# Mutational analysis of a minibinder against the FMN reductase NtaB

The target was NtaB, an NADH-dependent FMN reductase from Alphaproteobacteria. Its binding site combined strands and loops with flanking helices. Every structure and binding effect described here was predicted by computation, and none was measured.

Target sequence: MHATITTEPDLIDARKLRDVFGSFATGVTVVTSIGENGAPVGLVVNSFSSVSLDPPQILWSIGLSSPSHKAFCTHPGFAVNVMGADHKDETMRFCTPSEDKFKDVDWWAGNHGVPVLSNAVATLECETEKRIVSGDHEIFIGRVLRVDSRDAAPLIFHRGQFAQLGQSL

Starting 77-residue minibinder: SLYDALSPEDQRYYDEARAAIGDLDALARALMKVVERYADVVGEDEVASLMIDGPSEIQQELYVEDLLEALYERSQQ

Folding the sequences together gives this model.
């Protein structure tokens, strides 16, 4: 079997698809929950989106092969922590292997005991309402229980790079 | 092949990363060794960008093949 990704009329080249996806600038979140051993888990996510105001719902997705996937499937609660430009280093910590990603992170236990990051520019504490396996990821629909925010600049992700929000038009 | 053109050291970097596909912690550790050795080939931000949303094995494979190309291009300089 070859490792090369091909483009044909009925197939889309995965490398090109990845690059096209990257053209859509997003914010950056850390989605947090509690693992089966009771320890906190966190995953950097840029797939967050709002769904509904009434009822209050959001979505995000995670790869089926992620080591964090089972924790999010098993624990009823999670939090979405919108990351600020002033805390890129904290965000990078959640992307890097370590024994304890939460060691030097300022957080408190919210609904369902779920970590809520003190440095987030916005937080949404949620309960998982629906889960939909779709291709190589699982989509999580969350019911929002509590929100908070502060006036701070967001961390941006675009074309595989962390960036700052520019001047408003 | 691009692989055959690499030094034994660079072949080892690629081999370790490829063997780690499916184990994100192992993959991240393998890539961080390349960051420490050749920051101009792989940067920390690039490793972080791979880890977002819990990448699938296809996404991991694409990155490992990007690494092969980058090691090859560096070796030609």
């Amino acid at each position: 079997m070859h490792a090369t990704i091909t483009t044909e009329p009925d197939l889309i080249d995965a490398r090109k698809l990845r690059d096209v996806f990257g053209s859509f600038a997003t914010g950056v979140t850390v989605v947090t929950s509690i693992g089966e051993n009771g320890a906190p888990v966190g995953l950097v996510v840029n797939s967050f989106s709002s769904v509904s105001l009434d009822p209050p719902q959001i979505l995000w997705s995670i790869g089926l092969s992620s080591p964090s996937h089972k924790a999010f499937c098993t624990h009823p609660g999670f939090a979405v922590n919108v990351m600020g430009a002033d805390h890129k280093d904290e965000t990078m910590r959640f992307c890097t292997p370590s024994e304890d990603k939460f060691k030097d992170v300022d957080w408190w236990a919210g609904n369902h005991g779920v970590p809520v990051l003190s440095n987030a520019v916005a937080t949404l504490e949620c309960e998982t309402e629906k889960r939909i396996v779709s291709g190589d990821h699982e989509i999580f629909i969350g019911r929002v229980l509590r929100v908070d925010s502060r006036d701070a600049a967001p961390l941006i992700f675009h074309r595989g790079q962390f960036a700052q929000l520019g001047q408003s038009l | 092949s691009l692989y055959d053109a690499l030094s034994p050291e660079d072949q080892r970097y690629y081999d370790e990363a490829r063997a780690a596909i499916g184990d994100l912690d192992a993959l991240a550790r393998a890539l961080m060794k390349v960051v420490e050795r050749y920051a101009d080939v792989v940067g920390e931000d690039e490793v972080a960008s791979l880890m977002i949303d819990g990448p699938s094995e296809i996404q991991q494979e694409l990155y490992v093949e990007d690494l092969l190309e980058a090691l090859y291009e560096r070796s030609q300089q």

In the starting model, the binder loop from Ile52 to Ser56 lay against target Val44 to Ser47, Gly63, Asp136 and His137. Binder helix 2 met target Pro67 and Pro97, and helix 3 met target Lys88, Met92, Cys95, Phe157 and Phe162. Helix 4 faced target Ala14, Arg15 and Arg18.

Each variant was made from the best design so far, termed the template, and compared with it. All mutations were in the binder.

## Arg18Glu and Asp25Ile

With Arg18Glu and Asp25Ile engineered into the binder, the target was predicted to find it a much looser partner. Binder Arg18 had made no persistent target contact, and Asp25 had only grazed target Pro97. The variant could not be placed reliably, and those sparse contacts did not explain why.

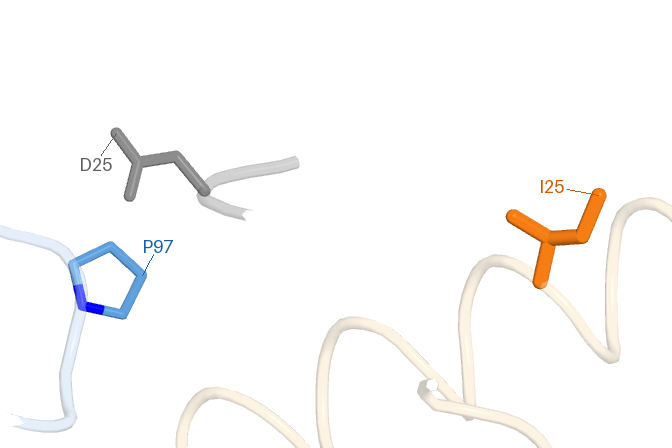
Asp25Ile near target Pro97, with the variant overlaid on the template's pose (old side chain gray, new side chain orange, target residues blue). In every panel, a dashed line is a polar contact in that particular model; the text follows the consensus of the predictions, so the two can differ.

## Ser49Tyr

The Ser49Tyr variant, set against the template, was computed to bind far more weakly. Ser49, in helix 3, had rested against target Phe157 and Gly160, whereas the variant had no dependable binding pose. A phenolic ring was probably too large for the space.

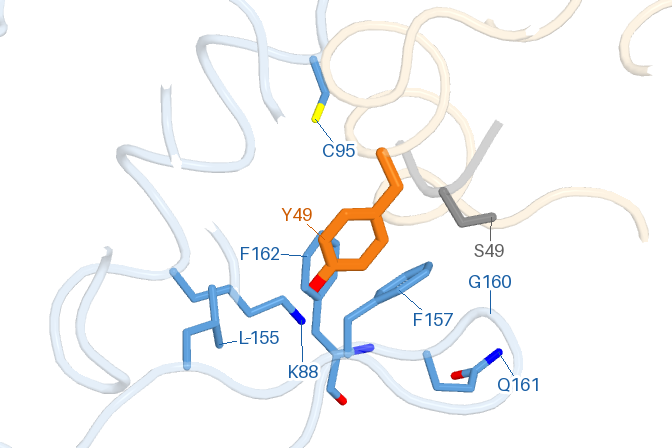
Ser49Tyr overlaid on the template's pose, near target Lys88, Cys95, Phe157, Gly160 and Phe162.

## Leu62Tyr and Glu69Trp

Following Leu62Tyr and Glu69Trp, the modelled complex was less stable. In helix 4, Tyr62 kept the leucine's contacts with target Ala14 and Arg15. Position 69 exchanged a marginal contact with target Arg15 for packing against target Met1, and binder Tyr63 gained a hydrogen bond to target Arg18. Added bulk, or the loss of an acid near the arginines, may have outweighed these gains.

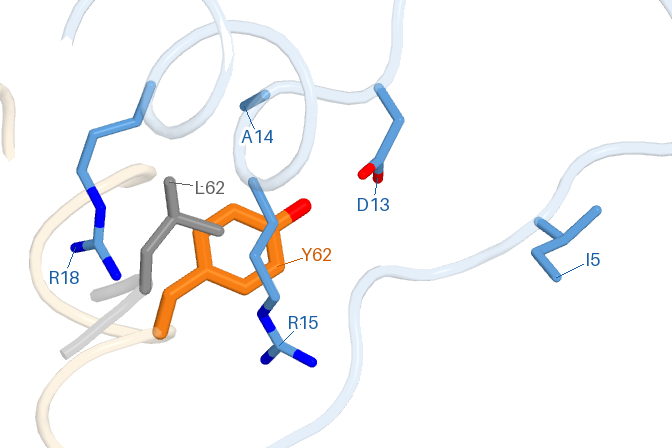
Leu62Tyr with target Ile5, Asp13, Ala14, Arg15 and Arg18.

## Gln60Met

When the binder took on Gln60Met, its predicted engagement with the target was enhanced. Gln60, in helix 4, had only brushed target Ser65, and Met60 made no lasting target contact, so the interface offered no clear explanation. This variant became the template.

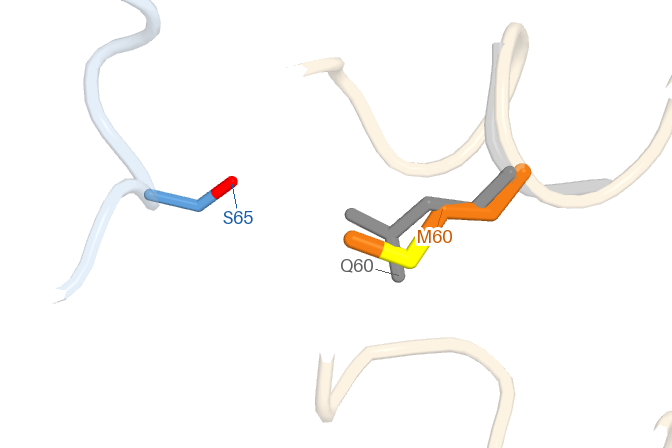
Gln60Met with target Ser65.

## Ala48Gly and Asp53Asn

Ala48Gly and Asp53Asn together made the binder a much looser partner in the prediction. Ala48 had nestled against target Met92, Cys95 and Phe162, which glycine scarcely reached. Binder Asp53 had formed backbone hydrogen bonds with target Val44, Gly63 and His137 and had also bonded to the backbone of target Asn46. Asn53 merely skimmed target Arg18, His137 and Phe157, and binder Glu69 lost a salt bridge to target Arg15.

Glycine may have loosened helix 3, and a neutral amide may have anchored the loop less well than a carboxylate, but the two effects were not separated.

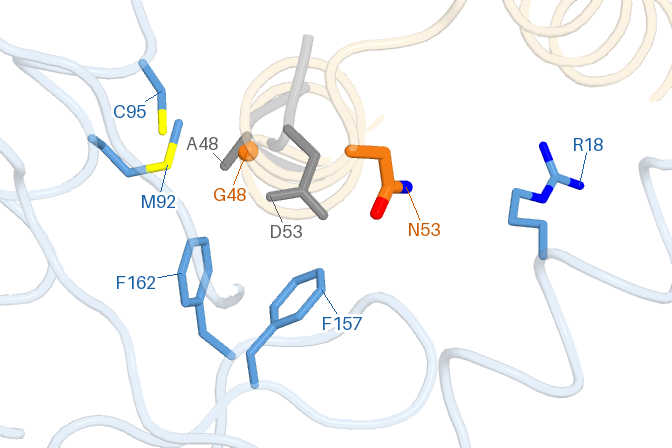
Asp53Asn and Ala48Gly with target Arg18, Met92, Cys95, Phe157 and Phe162, the template binder being overlaid on the variant's pose.

## Ala48Gln and Glu65Asp

Relative to the template, the variant carrying Ala48Gln and Glu65Asp was predicted to bind much more weakly. Gln48 retained target Met92 and Cys95 but lost target Phe162, while either acid at position 65 hardly reached target Arg15. Binder Asp45 lost its salt bridge to target Lys88, and binder Asp53 its backbone bond to target His137. The longer, polar glutamine may have displaced helix 3, although it was not tested alone.

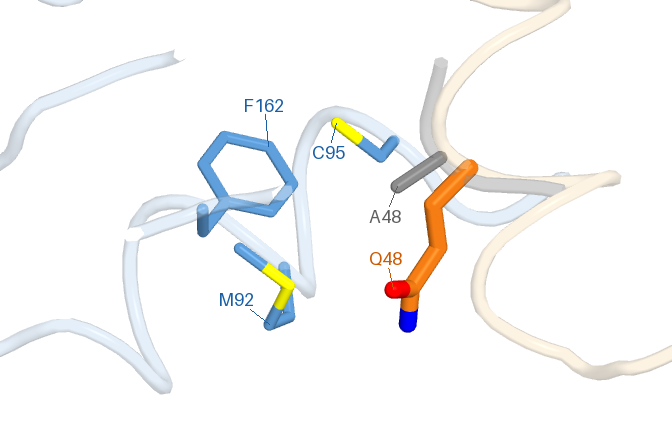
Ala48Gln with target Met92, Cys95 and Phe162.

## Tyr13Arg

After Tyr13Arg, the computed complex was far less stable. Tyr13, in helix 1, had no regular contact with the target, yet the variant lacked a reliable pose. The aromatic ring may have supported the binder's own fold.

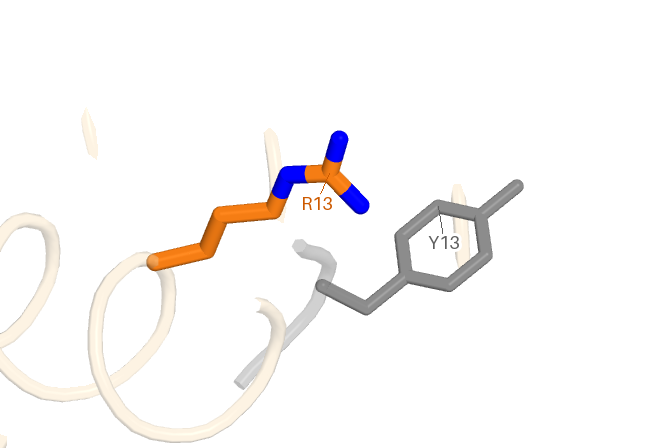
Tyr13Arg overlaid on the template's pose, with no target residue close enough to be drawn.

## Ala48Val

With Ala48Val, the binder's engagement was expected to be severely impaired. Valine kept the alanine's neighbours, target Met92, Cys95 and Phe162, and added target Phe157. However, binder Asp45, Ser49 and Ile52 lost their respective contacts with target Lys88, Phe157 and Val45. As with glutamine, a larger side chain here seemed to unseat helix 3.

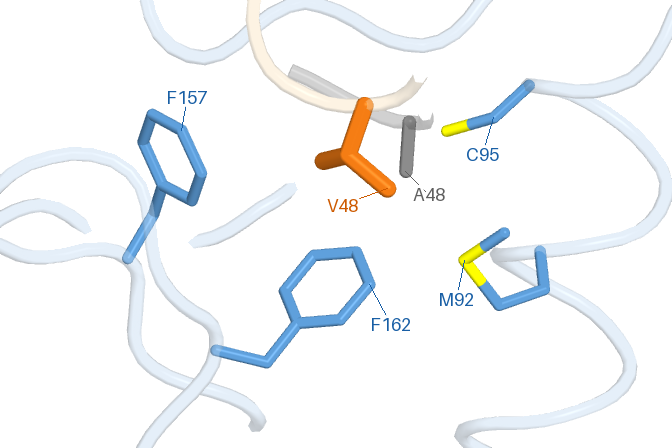
Ala48Val with target Met92, Cys95, Phe157 and Phe162.

## Leu62Met

Once Leu62Met was introduced, the target was predicted to hold the binder much more loosely. In this template Leu62 touched target Ala14, Arg15 and Arg18, of which methionine kept only Ala14. Binder Asp45 and Tyr63 gained contacts with target Gln161 and Arg18, respectively, but binder Asp53 lost its hold on target Val44, Val45 and Asn46. The branched leucine may have helped to position the loop as well as helix 4.

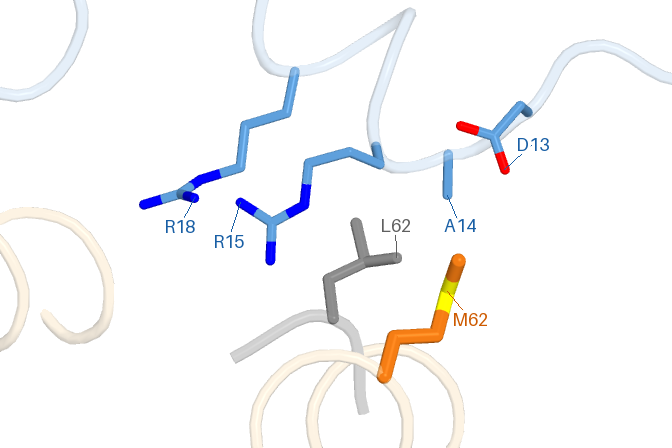
Leu62Met with target Asp13, Ala14, Arg15 and Arg18.

## Leu62Tyr and Glu65Asp

The variant with Leu62Tyr and Glu65Asp was modelled as binding far more weakly than the template. Tyr62 contacted target Ala14 and Arg15 but not Arg18, and binder Asp65 stayed at the fringe of target Arg15. Binder Glu44 gained packing against target Met92, while binder Asp53 again lost its contacts with target Val44 to Asn46. The resemblance to Leu62Met suggested a role for position 62, without excluding position 65.

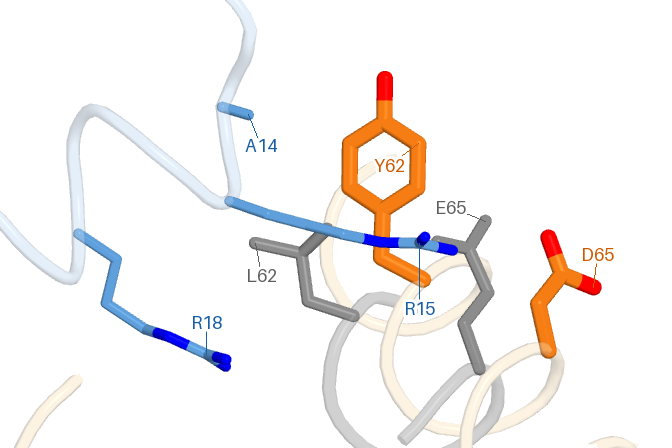
Leu62Tyr and Glu65Asp with target Ala14, Arg15 and Arg18.

## Pro55Thr

Following Pro55Thr, the predicted stability of the complex fell sharply. The backbone of binder Pro55 had hydrogen-bonded to target Ser65, but no trustworthy pose emerged with threonine. Proline restricts backbone rotation and may have held the loop in its binding shape.

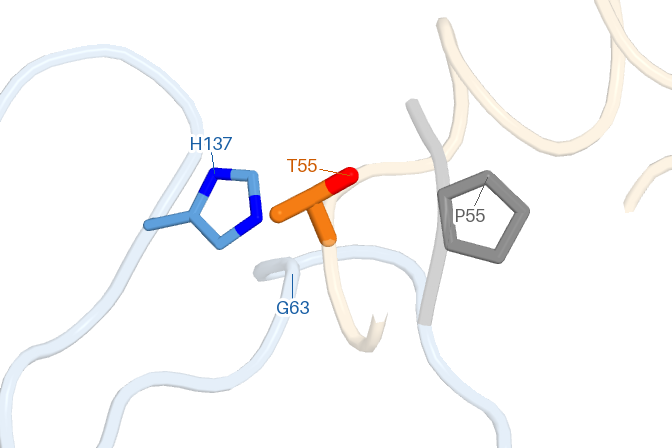
Pro55Thr with target Gly63 and His137.

## Leu62Trp

When the binder acquired Leu62Trp, its modelled engagement was greatly impaired. Tryptophan kept target Ala14 and Arg15 but lost target Arg18. Binder Leu24 gained contact with target Pro67, whereas binder Ser49 parted from target Phe157 and binder Asp53 from target Val44 and Val45. Together with the methionine and tyrosine variants, this suggested that leucine's shape mattered beyond its hydrophobicity.

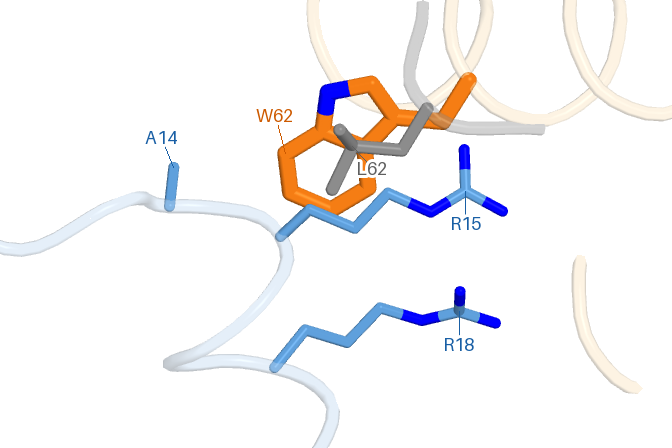
Leu62Trp with target Ala14, Arg15 and Arg18.

## Leu2Ala and Ala28Phe

With Leu2Ala and Ala28Phe built into the binder, the target was predicted to find it a tighter partner. Position 2 made no sustained target contact in either form. In helix 2, Ala28 had contacted target Pro97, whereas phenylalanine covered both Thr96 and Pro97, and binder Glu44 gained contact with target Met92. Aromatic rings pack well against proline, a plausible source of the gain, although neither mutation was tested alone. Both were carried forward.

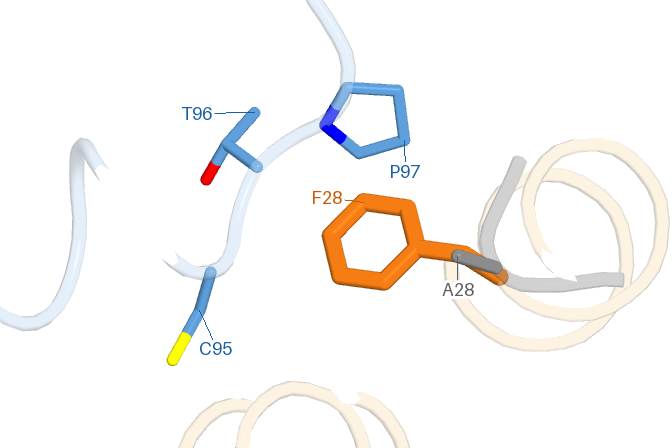
Ala28Phe with target Cys95, Thr96 and Pro97.

## Phe28Arg and Asp45Gln

Against the new template, the variant with Phe28Arg and Asp45Gln was computed to bind much more weakly. Arg28 still lay on target Thr96 and Pro97. Position 45 kept target Phe162 but traded its salt bridge with target Lys88 for packing and a hydrogen bond with target Gln161. Binder Pro55 gained a backbone bond to target Ser65, while binder Glu44 lost target Met92 and binder Asp53 lost a bond to the backbone of target Ser47. Removing the charge pair, the aromatic ring or both could have been responsible.

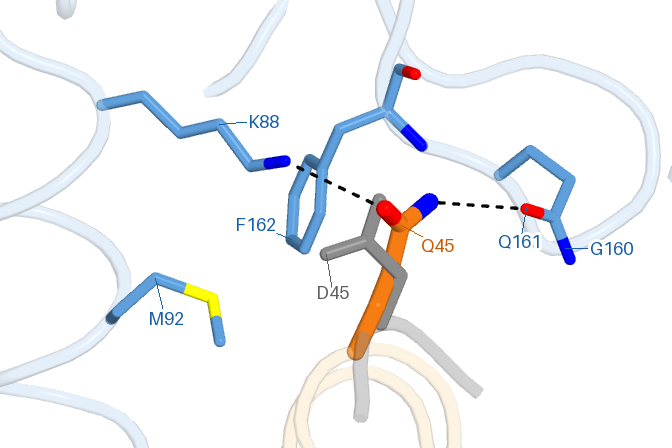
Asp45Gln with target Lys88, Met92, Gly160, Gln161 and Phe162.

## Leu24Pro and Ile58Leu

Following Leu24Pro and Ile58Leu, the modelled complex was more stable. Position 24, in helix 2, had no consistent target contact in either template or variant. In helix 4, Ile58 had only grazed target Ala14, whereas leucine settled against it. Closer packing or leucine's greater helix propensity may have helped, although the proline could also have contributed. Both mutations entered the template.

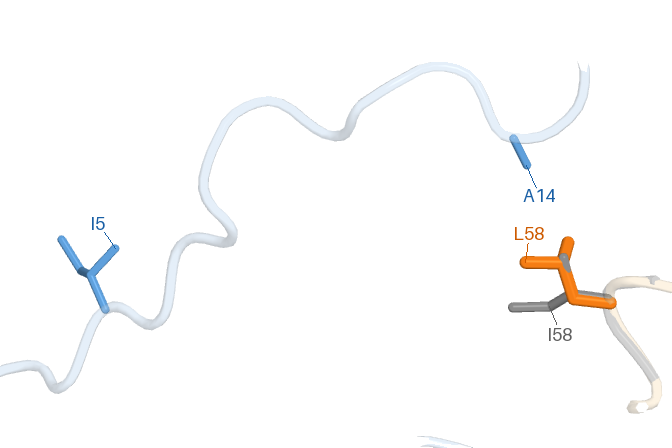
Ile58Leu with target Ile5 and Ala14.

## Asp25Trp and Met51Ile

When the binder took on Asp25Trp and Met51Ile, its predicted engagement was strongly impaired. Asp25 had contacted target Pro97, and tryptophan added target Pro67, Cys95, Thr96 and Lys101. Ile51, like methionine, rested on target Cys95, and binder Pro24 and Phe28 gained target Pro67 and Cys95, respectively. The broader contacts did not explain the decline, though a β-branched residue may have fitted poorly at the end of helix 3.

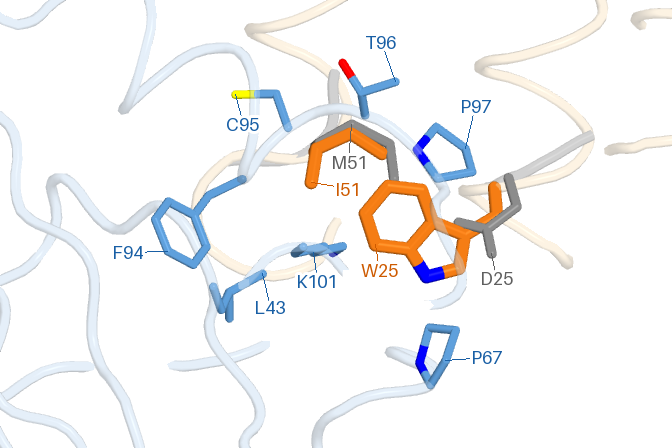
Asp25Trp and Met51Ile with target Leu43, Pro67, Phe94 to Pro97 and Lys101.

## Asp53Val and Asp66Ser

Given Asp53Val and Asp66Ser, the binder was expected to be a far looser partner for the target. Asp53 had hydrogen-bonded to target Val44, Asn46, Ser47, Gly63 and His137, and binder Asp66 had formed salt bridges with target Arg15 and Arg18. The variant could not be positioned with any certainty. Valine lacks a polar side chain and serine lacks a charge, so either mutation could have removed an anchor.

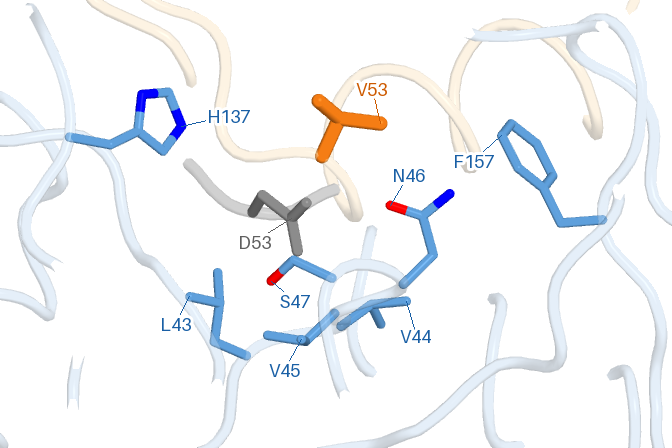
Asp53Val overlaid on the template's pose, with target Leu43 to Ser47, His137 and Phe157.

## Final design

The best design carried Leu2Ala, Leu24Pro, Ala28Phe, Ile58Leu and Gln60Met. It was predicted to bind far better than the starting design, and its interface was modelled with confidence.

Final sequence: SAYDALSPEDQRYYDEARAAIGDPDALFRALMKVVERYADVVGEDEVASLMIDGPSELQMELYVEDLLEALYERSQQ

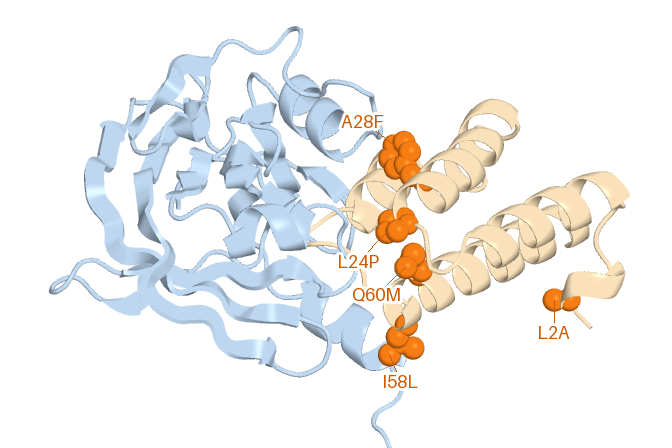
The final complex, with the target in pale blue, the binder in pale orange and side chains differing from the start as orange spheres.

## What the predictions favored

At the core of the interface, the predictions favored an unchanged binder loop. Hydrophobic Ile52 lay against target Val44 to Asn46 and Phe157, while binder Asp53, Gly54 and Ser56 supplied hydrogen bonds and Pro55 probably supplied rigidity. Helix 3 fared best with small side chains, Ala48 and Ser49, against the target's hydrophobic patch, Met51 on target Cys95, and acidic Asp45 opposite target Lys88.

On the flanks, the favored binder placed Leu58 and Leu62 against target Ala14, acidic Asp66 and Glu69 opposite the target's arginines, and aromatic Phe28 over target Thr96 and Pro97. Several of these preferences rested on paired mutations or on contacts alone.

The predictions disfavored bulk at binder positions 48 and 49, removal of interfacial acids, and the replacements tried for Leu62, Pro55 and the non-contacting Tyr13. Extra contacts were not enough in themselves, particularly when the loop's hydrogen bonds or the salt bridge to target Lys88 were lost.